User: The target is isopentenyldiphosphate isomerase from Actinomycetes: MGELVERVDEQDHVVAVVDRGEAIRERWMHRVATIVCRDGDGRILVHRRPDDVSRFPGQFNWMLGGAVDVGESYEEAAVRELAEELGVHADPRFVLKFLCDGVISPYWLGLHEVVITVPVQPDPKEVAWFDWLTEPELEEIVRRSEFVPDAREAFDRYRALGAPSHPFG

The starting binder is an antibody Fv: VH: EVQLVESGAEVKKPGSSVKVSCKASGGSFSRYDISWVRQAPGQGLEWMGRIMAALDLPRYAQKFQGRVTITADESTSTAYMELSSLRSEDTAVYYCARNSPEYANIALDYWGQGTTVTVSS VL: QSALTQPASVSGSLGQSVTISCTGTSSYNVDDYPISWYQQHPGKAPNLMIYDSTRLSGVSNRFSGSKSGNTASLTISGLQAEDEADYYCSSVTLGNRIVFGGGTKLTVL

The two are predicted to dock like this:
Amino acid sequence: MGELVERVDEQDHVVAVVDRGEAIRERWMHRVATIVCRDGDGRILVHRRPDDVSRFPGQFNWMLGGAVDVGESYEEAAVRELAEELGVHADPRFVLKFLCDGVISPYWLGLHEVVITVPVQPDPKEVAWFDWLTEPELEEIVRRSEFVPDAREAFDRYRALGAPSHPFG
Amino acid sequence: EVQLVESGAEVKKPGSSVKVSCKASGGSFSRYDISWVRQAPGQGLEWMGRIMAALDLPRYAQKFQGRVTITADESTSTAYMELSSLRSEDTAVYYCARNSPEYANIALDYWGQGTTVTVSS
Amino acid sequence: QSALTQPASVSGSLGQSVTISCTGTSSYNVDDYPISWYQQHPGKAPNLMIYDSTRLSGVSNRFSGSKSGNTASLTISGLQAEDEADYYCSSVTLGNRIVFGGGTKLTVL
């Protein structure tokens, strides 16, 4: 029995607990929590995945994140992923949710945002490179083939909100 | 195995510029930053800046902002550091070094042999 | 200004242990950052020895790194003549910039 995930419907209601490998093969929808990490100047943390991971090796993303565990909320997953990938303990704020068609399989993407004012300690098993980019710098590069394809769709939806997305600044 | 080979020693006059090259081999140049670090005679190490060639994103130490330009050419796997308005205090050995992908591009695991730049007074 | 302060020199006798310190400031706590250690012999490029708690491949287990409070430490046990070199601590600052300590000359007596 492999890793379990929650299968959800087109309204993001949990309908079953299933094997993750099967969900991917069958293209059943699951949940992913993401976090946009900003510094005190509003720059966004952009990172590159390690070369030795199975999915999107070496590709860039402007969001951190991962699959929501069985019994976990989006917010709880965002808190956990932030701690695991950057060693940061904070409470990201929900921004938007949408059904992402995904290159591999469809999923509900819950995008959260946090301002980080403490040093990050990236886990080298999750983060091979990072830097803090201004939004103009990110806009210039987010459509390049070196970025995880879903990052572009999320970025477009984030930008479509039309205003600064962090009340902290 | 990654190797970094720098261009040869230079003797320059005050007020001029120098451009040092750093050719990388044995790895994926697009996957890591190259940093430039200098060391004046009898002095410590001084980080000057870095570039991620794949993203064309240079970053500079504040001390050198405005005088240093760091560039990269993916097609030749070569990074460049140009320092302008040279002064006698810029006499130093200039190293390129790879920011290690294994350590989130923080630690510098492979170093060039160093390029001696002498600015005559 | 460097965020990392090292003593200018330390000395130790063959076979003994020495510790080289690397201390942050009131606004830069080394416990929050990965600390790297480099060894540099005269006329040579620096050589990365330790990243945070990890010794690089080929580095003797006589070298170890630790952190306590606002001080990182490089300890060299079983001191040998070839350990005579300059040692630098290094880390990253906010904004993903790299900083070096001022360096410590180790003399083996």
């Amino acid at each position: 029995m492999g890793e379990l995930v929650e299968r959800v419907d087109e309204q993001d209601h949990v309908v079953a607990v299933v094997d993750r490998g099967e969900a991917i093969r069958e293209r059943w929808m699951h949940r992913v929590a993401t976090i946009v990490c900003r510094d005190g100047d509003g720059r966004i943390l952009v990172h590159r995945r390690p070369d030795d991971v199975s999915r999107f090796p070496g590709q860039f993303n402007w969001m951190l994140g991962g699959a929501v565990d069985v019994g976990e909320s989006y917010e709880e997953a965002a808190v956990r992923e932030l701690a695991e990938e950057l060693g940061v303990h904070a409470d990201p704020r929900f921004v938007l949710k949408f059904l992402c068609d995904g290159v591999i399989s469809p999923y509900w993407l819950g995008l959260h945002e946090v301002v980080i004012t403490v040093p990050v300690q990236p886990d080298p098993k999750e983060v091979a490179w990072f830097d803090w980019l201004t939004e103009p710098e990110l806009e210039e590069i987010v459509r390049r083939s070196e970025f995880v394809p879903d990052a572009r769709e999320a970025f477009d939806r984030y930008r479509a909100l039309g205003a600064p997305s962090h009340p902290f600044g | 195995e990654v190797q970094l080979v720098e261009s040869g020693a230079e003797v320059k006059k005050p007020g001029s510029s120098v451009k040092v090259s750093c050719k990388a081999s044995g790895g994926s140049f697009s996957r890591y930053d190259i940093s430039w670090v200098r060391q004046a005679p009898g002095q410590g190490l001084e980080w000057m800046g870095r570039i991620m060639a794949a993203l064309d994103l240079p970053r500079y130490a504040q001390k050198f902002q405005g005088r240093v330009t760091i560039t990269a050419d993916e097609s030749t796997s070569t990074a460049y550091m140009e320092l302008s308005s040279l002064r006698s205090e810029d006499t130093a050995v200039y190293y390129c070094a790879r920011n290690s992908p294994e350590y989130a591009n923080i630690a510098l695991d492979y170093w060039g042999q160093g390029t001696t730049v002498t600015v005559s007074s | 200004q460097s965020a990392l302060t090292q003593p200018a020199s330390v000395s130790g006798s063959l076979g003994q242990s020495v510790t080289i310190s690397c201390t942050g400031t009131s606004s830069y706590n080394v416990d929050d950052y990965p600390i790297s250690w480099y060894q540099q012999h005269p006329g040579k490029a620096p050589n990365l020895m330790i990243y945070d708690s990890t010794r690089l491949s080929g580095v003797s287990n006589r070298f170890s790194g630790s952190k306590s409070g606002n001080t990182a430490s490089l300890t060299i046990s079983g001191l040998q003549a070839e350990d005579e070199a300059d040692y630098y601590c290094s880390s990253v600052t906010l904004g993903n910039r790299i900083v070096f300590g001022g360096g410590t000359k180790l003399t083996v007596l």

How does it sit on the target?

Model: The structures here are modelled, so every effect on binding is a prediction, not a measurement. Numbering is sequential along each chain.

In heavy CDR-H2, Met52 and Leu55 rest against target Phe60 and Trp129, while Arg59 forms salt bridges with target Asp131 and Glu137. Heavy Arg31 pairs with target Asp51, and heavy Asn105 hydrogen-bonds to the backbone of target Ala128. Light Asp32 and Tyr33 meet target Pro119, and light Asn96 lies against target Phe130.

User: Each round edits the best design so far, the parent. Is heavy Arg31 to Asn predicted to favour binding or disfavour it?

Model: Neither, it seems. Asparagine gives up the salt bridge to target Asp51 and a hydrogen bond to the target's Gly58 backbone, but hydrogen-bonds to target Arg48 and Asp51. It also removes a positive charge beside Arg48, which may offset the losses. The starting design remains the parent.

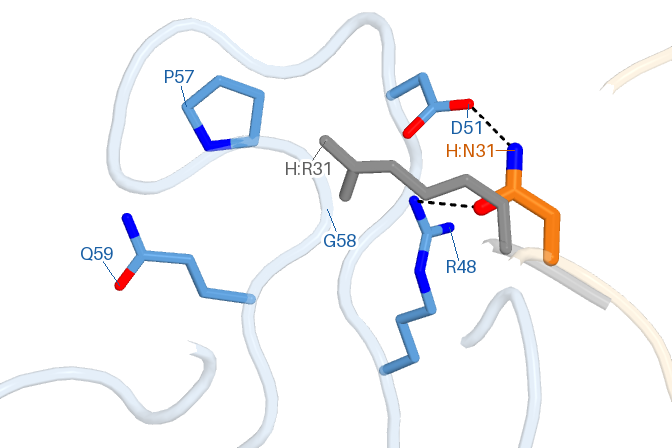
Heavy Arg31 to Asn, with the old side chain gray, the new one orange, and target residues including Arg48, Asp51 and Gly58 blue. Each close-up shows one of several predicted models, with close polar atoms joined by dashes; the discussion ignores those that don't recur across predictions.

User: Is the light Gly95 to Phe variant a stronger predicted binder than the parent?

Model: No, weaker. This CDR-L3 glycine only grazes target Asp131 and Trp132, whereas phenylalanine reaches target Asp39. A bulky nonpolar ring may be a poor neighbour for that carboxylate. The edit is dropped.

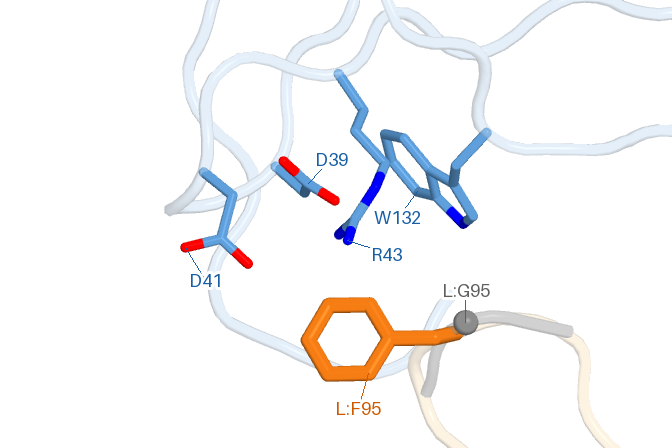
Light Gly95 to Phe, with target Asp39, Asp41, Arg43 and Trp132.

User: How would you classify heavy Leu57 to Trp for modelled affinity: enhancing, neutral or detrimental?

Model: Neutral. In CDR-H2, leucine touches target Leu133, and tryptophan extends that contact to target Glu137, Glu140 and Ile141. However, heavy Leu55 loses its contact with Ile141, so the larger ring may simply redistribute the packing. Leucine stays.

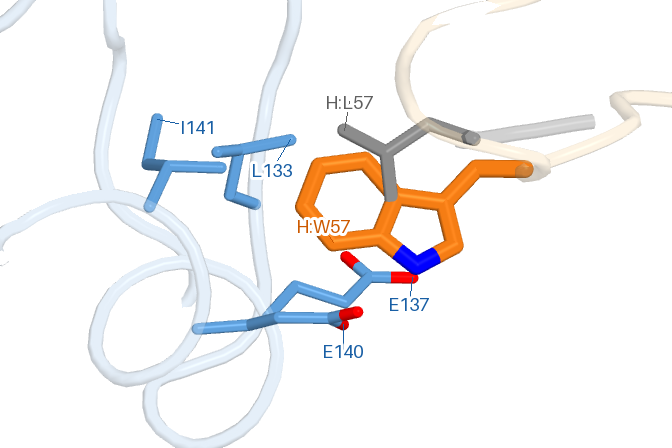
Heavy Leu57 to Trp, with target Leu133, Glu137, Glu140 and Ile141.

User: Is the light Gly95 to Ser variant expected to bind worse?

Model: No, better, and it becomes the parent. Like glycine, serine only skims target Asp131 and Trp132, but neighbouring light Leu94 now meets target Pro119. A small side chain may steady the loop without the bulk of phenylalanine.

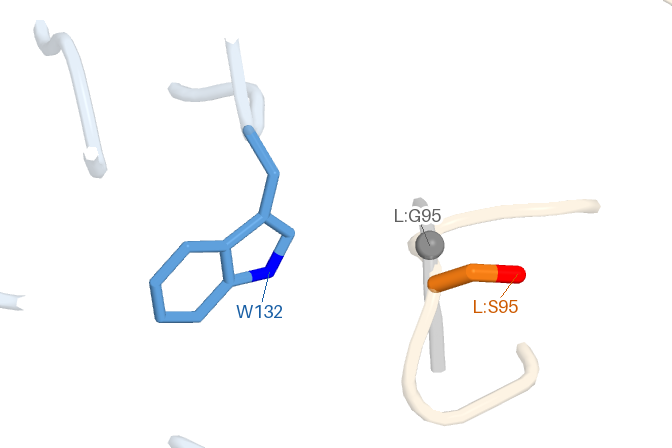
Light Gly95 to Ser, with target Trp132.

User: Is predicted binding preserved, improved or reduced following heavy Arg50 to Lys?

Model: Preserved. The CDR-H2 arginine makes only glancing contact with target Phe130 and Asp131. Lysine forms a salt bridge with Asp131, and heavy Ala104 gains contact with target Pro122. The cost of taking water away from the paired charges may cancel the benefit. The parent keeps arginine.

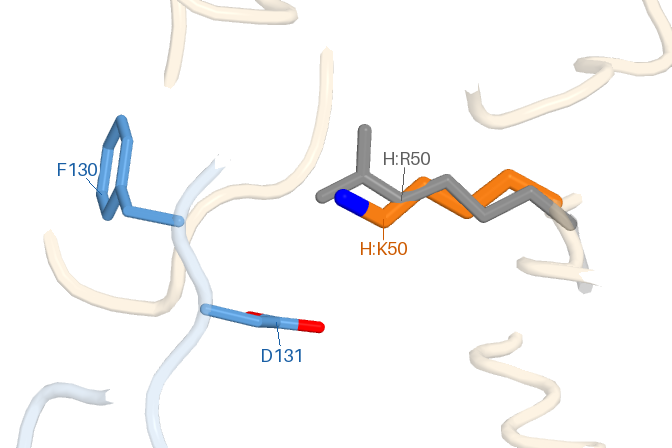
Heavy Arg50 to Lys, with target Phe130 and Asp131.

User: Does heavy Arg31 to Lys weaken or strengthen computed binding?

Model: Neither; it's steady. Lysine keeps the salt bridge to target Asp51 and the contact with target Arg48. The hydrogen bond to target Gly58 goes, as does the close approach of like charges at Arg48. Arginine stays, though this CDR-H1 position seems to accept several polar side chains.

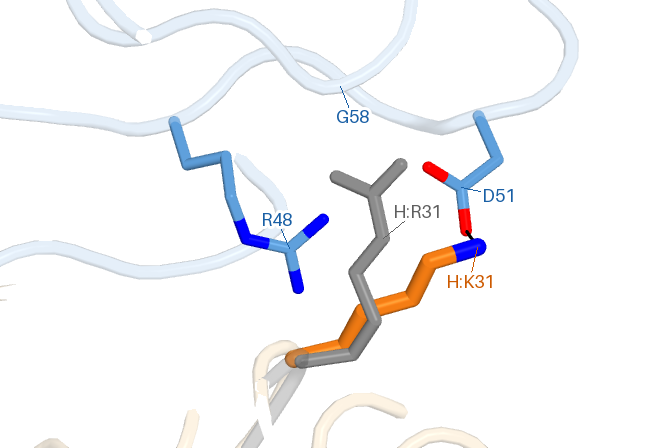
Heavy Arg31 to Lys, with target Arg48, Asp51 and Gly58.

User: Does light Tyr33 to Asn favour or disfavour binding in the predictions?

Model: It disfavours it. The CDR-L1 tyrosine lies against target Pro119, while asparagine finds no lasting contact with the target. Aromatic rings pair well with proline, and losing that pairing probably explains the decline. Tyrosine is retained.

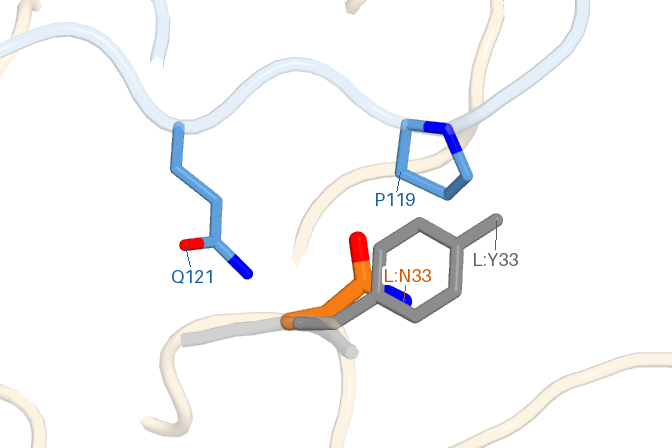
Light Tyr33 to Asn, with target Pro119 and Gln121.

User: Is the light Tyr33 to Glu variant modelled as a stronger binder than the parent?

Model: No, far weaker. Glutamate still touches target Pro119, and heavy Ala104 and Ile106 gain contacts with target Pro122 and Phe130, respectively, so the contacts alone don't explain the fall. A charged group may be a costly substitute for a ring against nonpolar proline. The parent is unchanged.

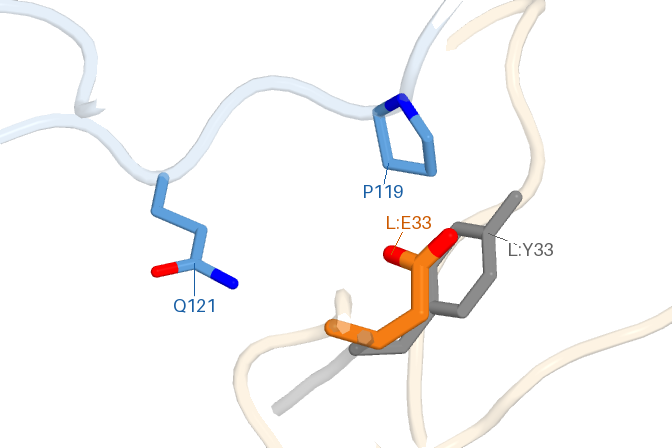
Light Tyr33 to Glu, with target Pro119 and Gln121.

User: Is heavy Met52 to Ile enhancing, neutral or detrimental for predicted affinity?

Model: Enhancing, so it joins light Ser95 in the parent. Both side chains sit against target Phe60 and Trp129, leaving no new partner to explain the gain. Isoleucine is branched and less flexible, so it may lose less freedom on settling against these aromatic rings.

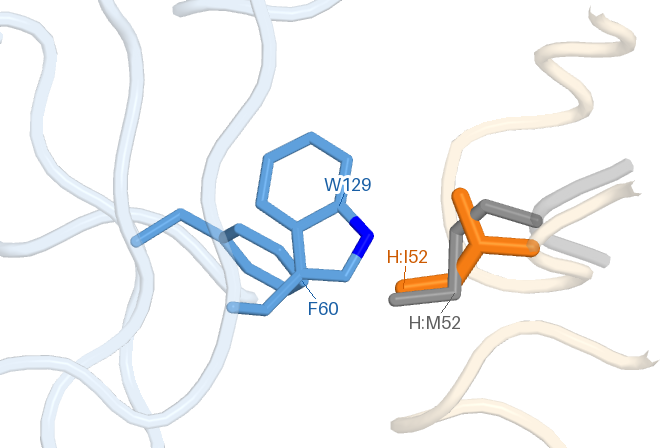
Heavy Met52 to Ile, with target Phe60 and Trp129.

User: Is the heavy Ile52 to Leu variant predicted to bind worse?

Model: No, about equally. Leucine keeps the contacts with target Phe60 and Trp129. Nearby, heavy Arg59 gains packing against target Asp131, while heavy Leu55 loses touch with Trp129. Either branched hydrophobic residue seems to suit the patch, and isoleucine stays.

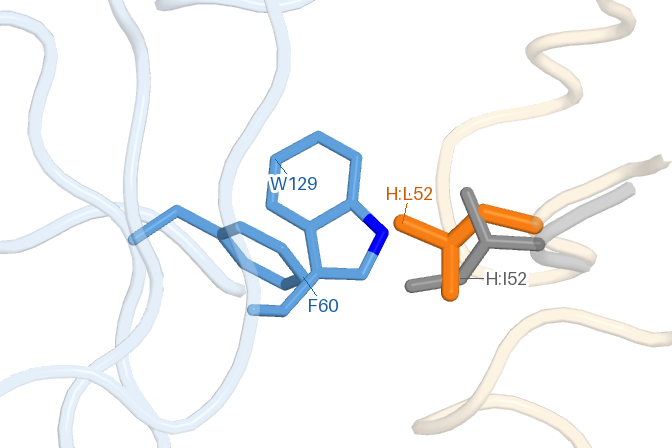
Heavy Ile52 to Leu, with target Phe60 and Trp129.

User: After heavy Asp56 to Glu, is modelled binding preserved, improved or reduced?

Model: Reduced. At this CDR-H2 position, both acids merely brush target Arg144, so the contacts offer no explanation. The shorter aspartate may better support the loop's shape, and the parent keeps it.

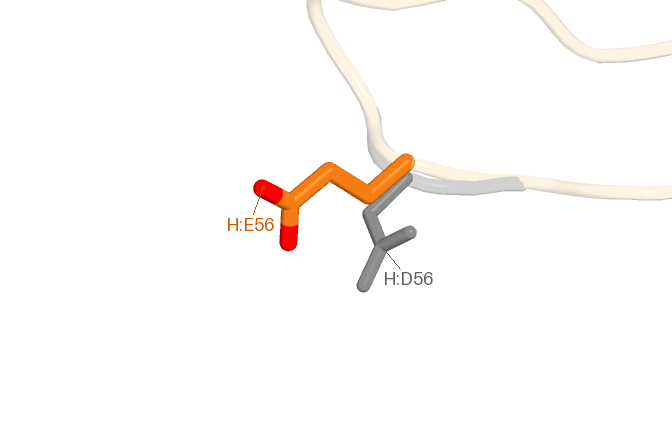
Heavy Asp56 to Glu, with no target residue near enough to be drawn.

User: Is light Asn96 to Leu expected to weaken or strengthen binding?

Model: Neither; it holds steady. The CDR-L3 asparagine touches target Phe130 and hydrogen-bonds to its backbone and to target Asp131. Leucine gives up those bonds and lies along target Phe130, Asp131 and Trp132. Broader packing apparently balances the lost polar contacts. Asparagine stays.

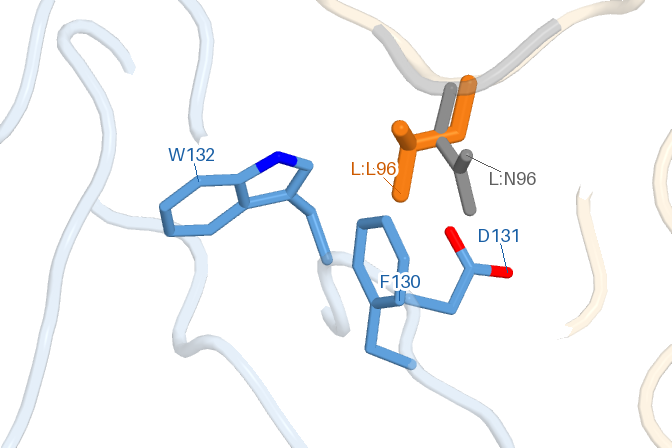
Light Asn96 to Leu, with target Phe130, Asp131 and Trp132.

User: Does heavy Arg59 to Phe favour or disfavour predicted binding?

Model: It strongly disfavours it. Arginine bridges to target Asp131 and Glu137 and hydrogen-bonds to the backbone of target Trp132. Phenylalanine can do neither; it rests against target Asp131 and Leu133, and the binder shifts on the target. This acidic patch probably needs a positive partner. The edit is dropped.

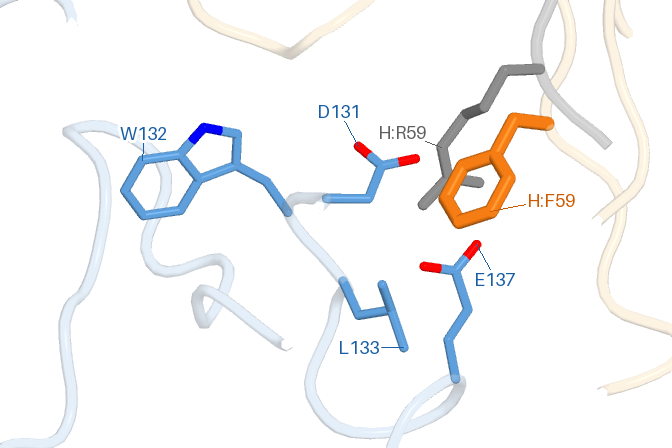
Heavy Arg59 to Phe, with target Asp131, Trp132, Leu133 and Glu137.

User: Is the heavy Asn105 to Gly variant a stronger computed binder than the parent?

Model: Yes, stronger, and it becomes the parent. This CDR-H3 residue loses contact with target Trp129 but keeps its backbone-to-backbone hydrogen bond with target Ala128. Heavy Asp33 now nestles against Trp129, and heavy Arg59 against target Asp131. Removing the side chain may let the surrounding loops fit more closely.

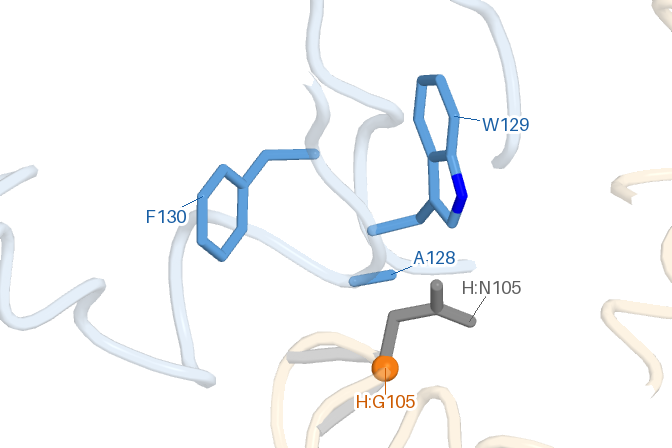
Heavy Asn105 to Gly, with target Ala128, Trp129 and Phe130.

User: Would you class heavy Ala54 to His as enhancing, neutral or detrimental for predicted affinity?

Model: Neutral. Either residue at this CDR-H2 position touches target Phe60 and hydrogen-bonds through its backbone to target Arg144. Histidine also reaches target Glu146, and heavy Arg50 gains a salt bridge with target Asp131, but heavy Asp33 loses its packing against target Trp129. These changes may cancel out. Alanine stays.

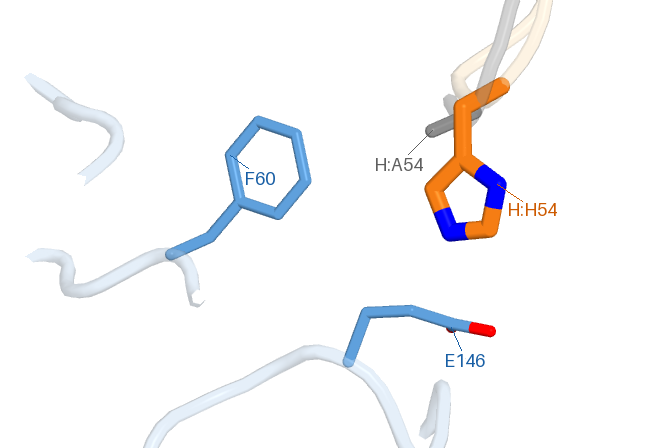
Heavy Ala54 to His, with target Phe60 and Glu146.

User: Which design ranks highest overall?

Model: The one carrying light Gly95 to Ser, heavy Met52 to Ile and heavy Asn105 to Gly, which is predicted to bind far better than the start: VH: EVQLVESGAEVKKPGSSVKVSCKASGGSFSRYDISWVRQAPGQGLEWMGRIIAALDLPRYAQKFQGRVTITADESTSTAYMELSSLRSEDTAVYYCARNSPEYAGIALDYWGQGTTVTVSS VL: QSALTQPASVSGSLGQSVTISCTGTSSYNVDDYPISWYQQHPGKAPNLMIYDSTRLSGVSNRFSGSKSGNTASLTISGLQAEDEADYYCSSVTLSNRIVFGGGTKLTVL

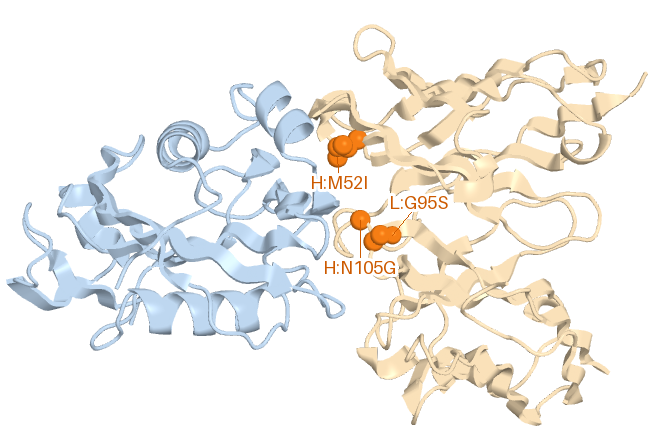
The whole final complex, with the target pale blue, the binder pale orange, and side chains that differ from the start as orange spheres.

User: What does this target want from a binder?

Model: Above all, the predictions favour arginine at heavy 59, facing target Asp131 and Glu137, and tyrosine at light 33, against target Pro119. They prefer a branched hydrophobic residue at heavy 52, by target Phe60 and Trp129. Small residues suit other positions: glycine at heavy 105, where the backbone bonds to target Ala128, serine at light 95, and aspartate at heavy 56.

Heavy 31 tolerates arginine, lysine or asparagine, and extra contacts from heavy 50, 54 and 57 or light 96 bring no clear predicted gain. The predictions argue against phenylalanine at heavy 59 or light 95, glutamate at heavy 56, and replacing light Tyr33 with asparagine or, especially, glutamate.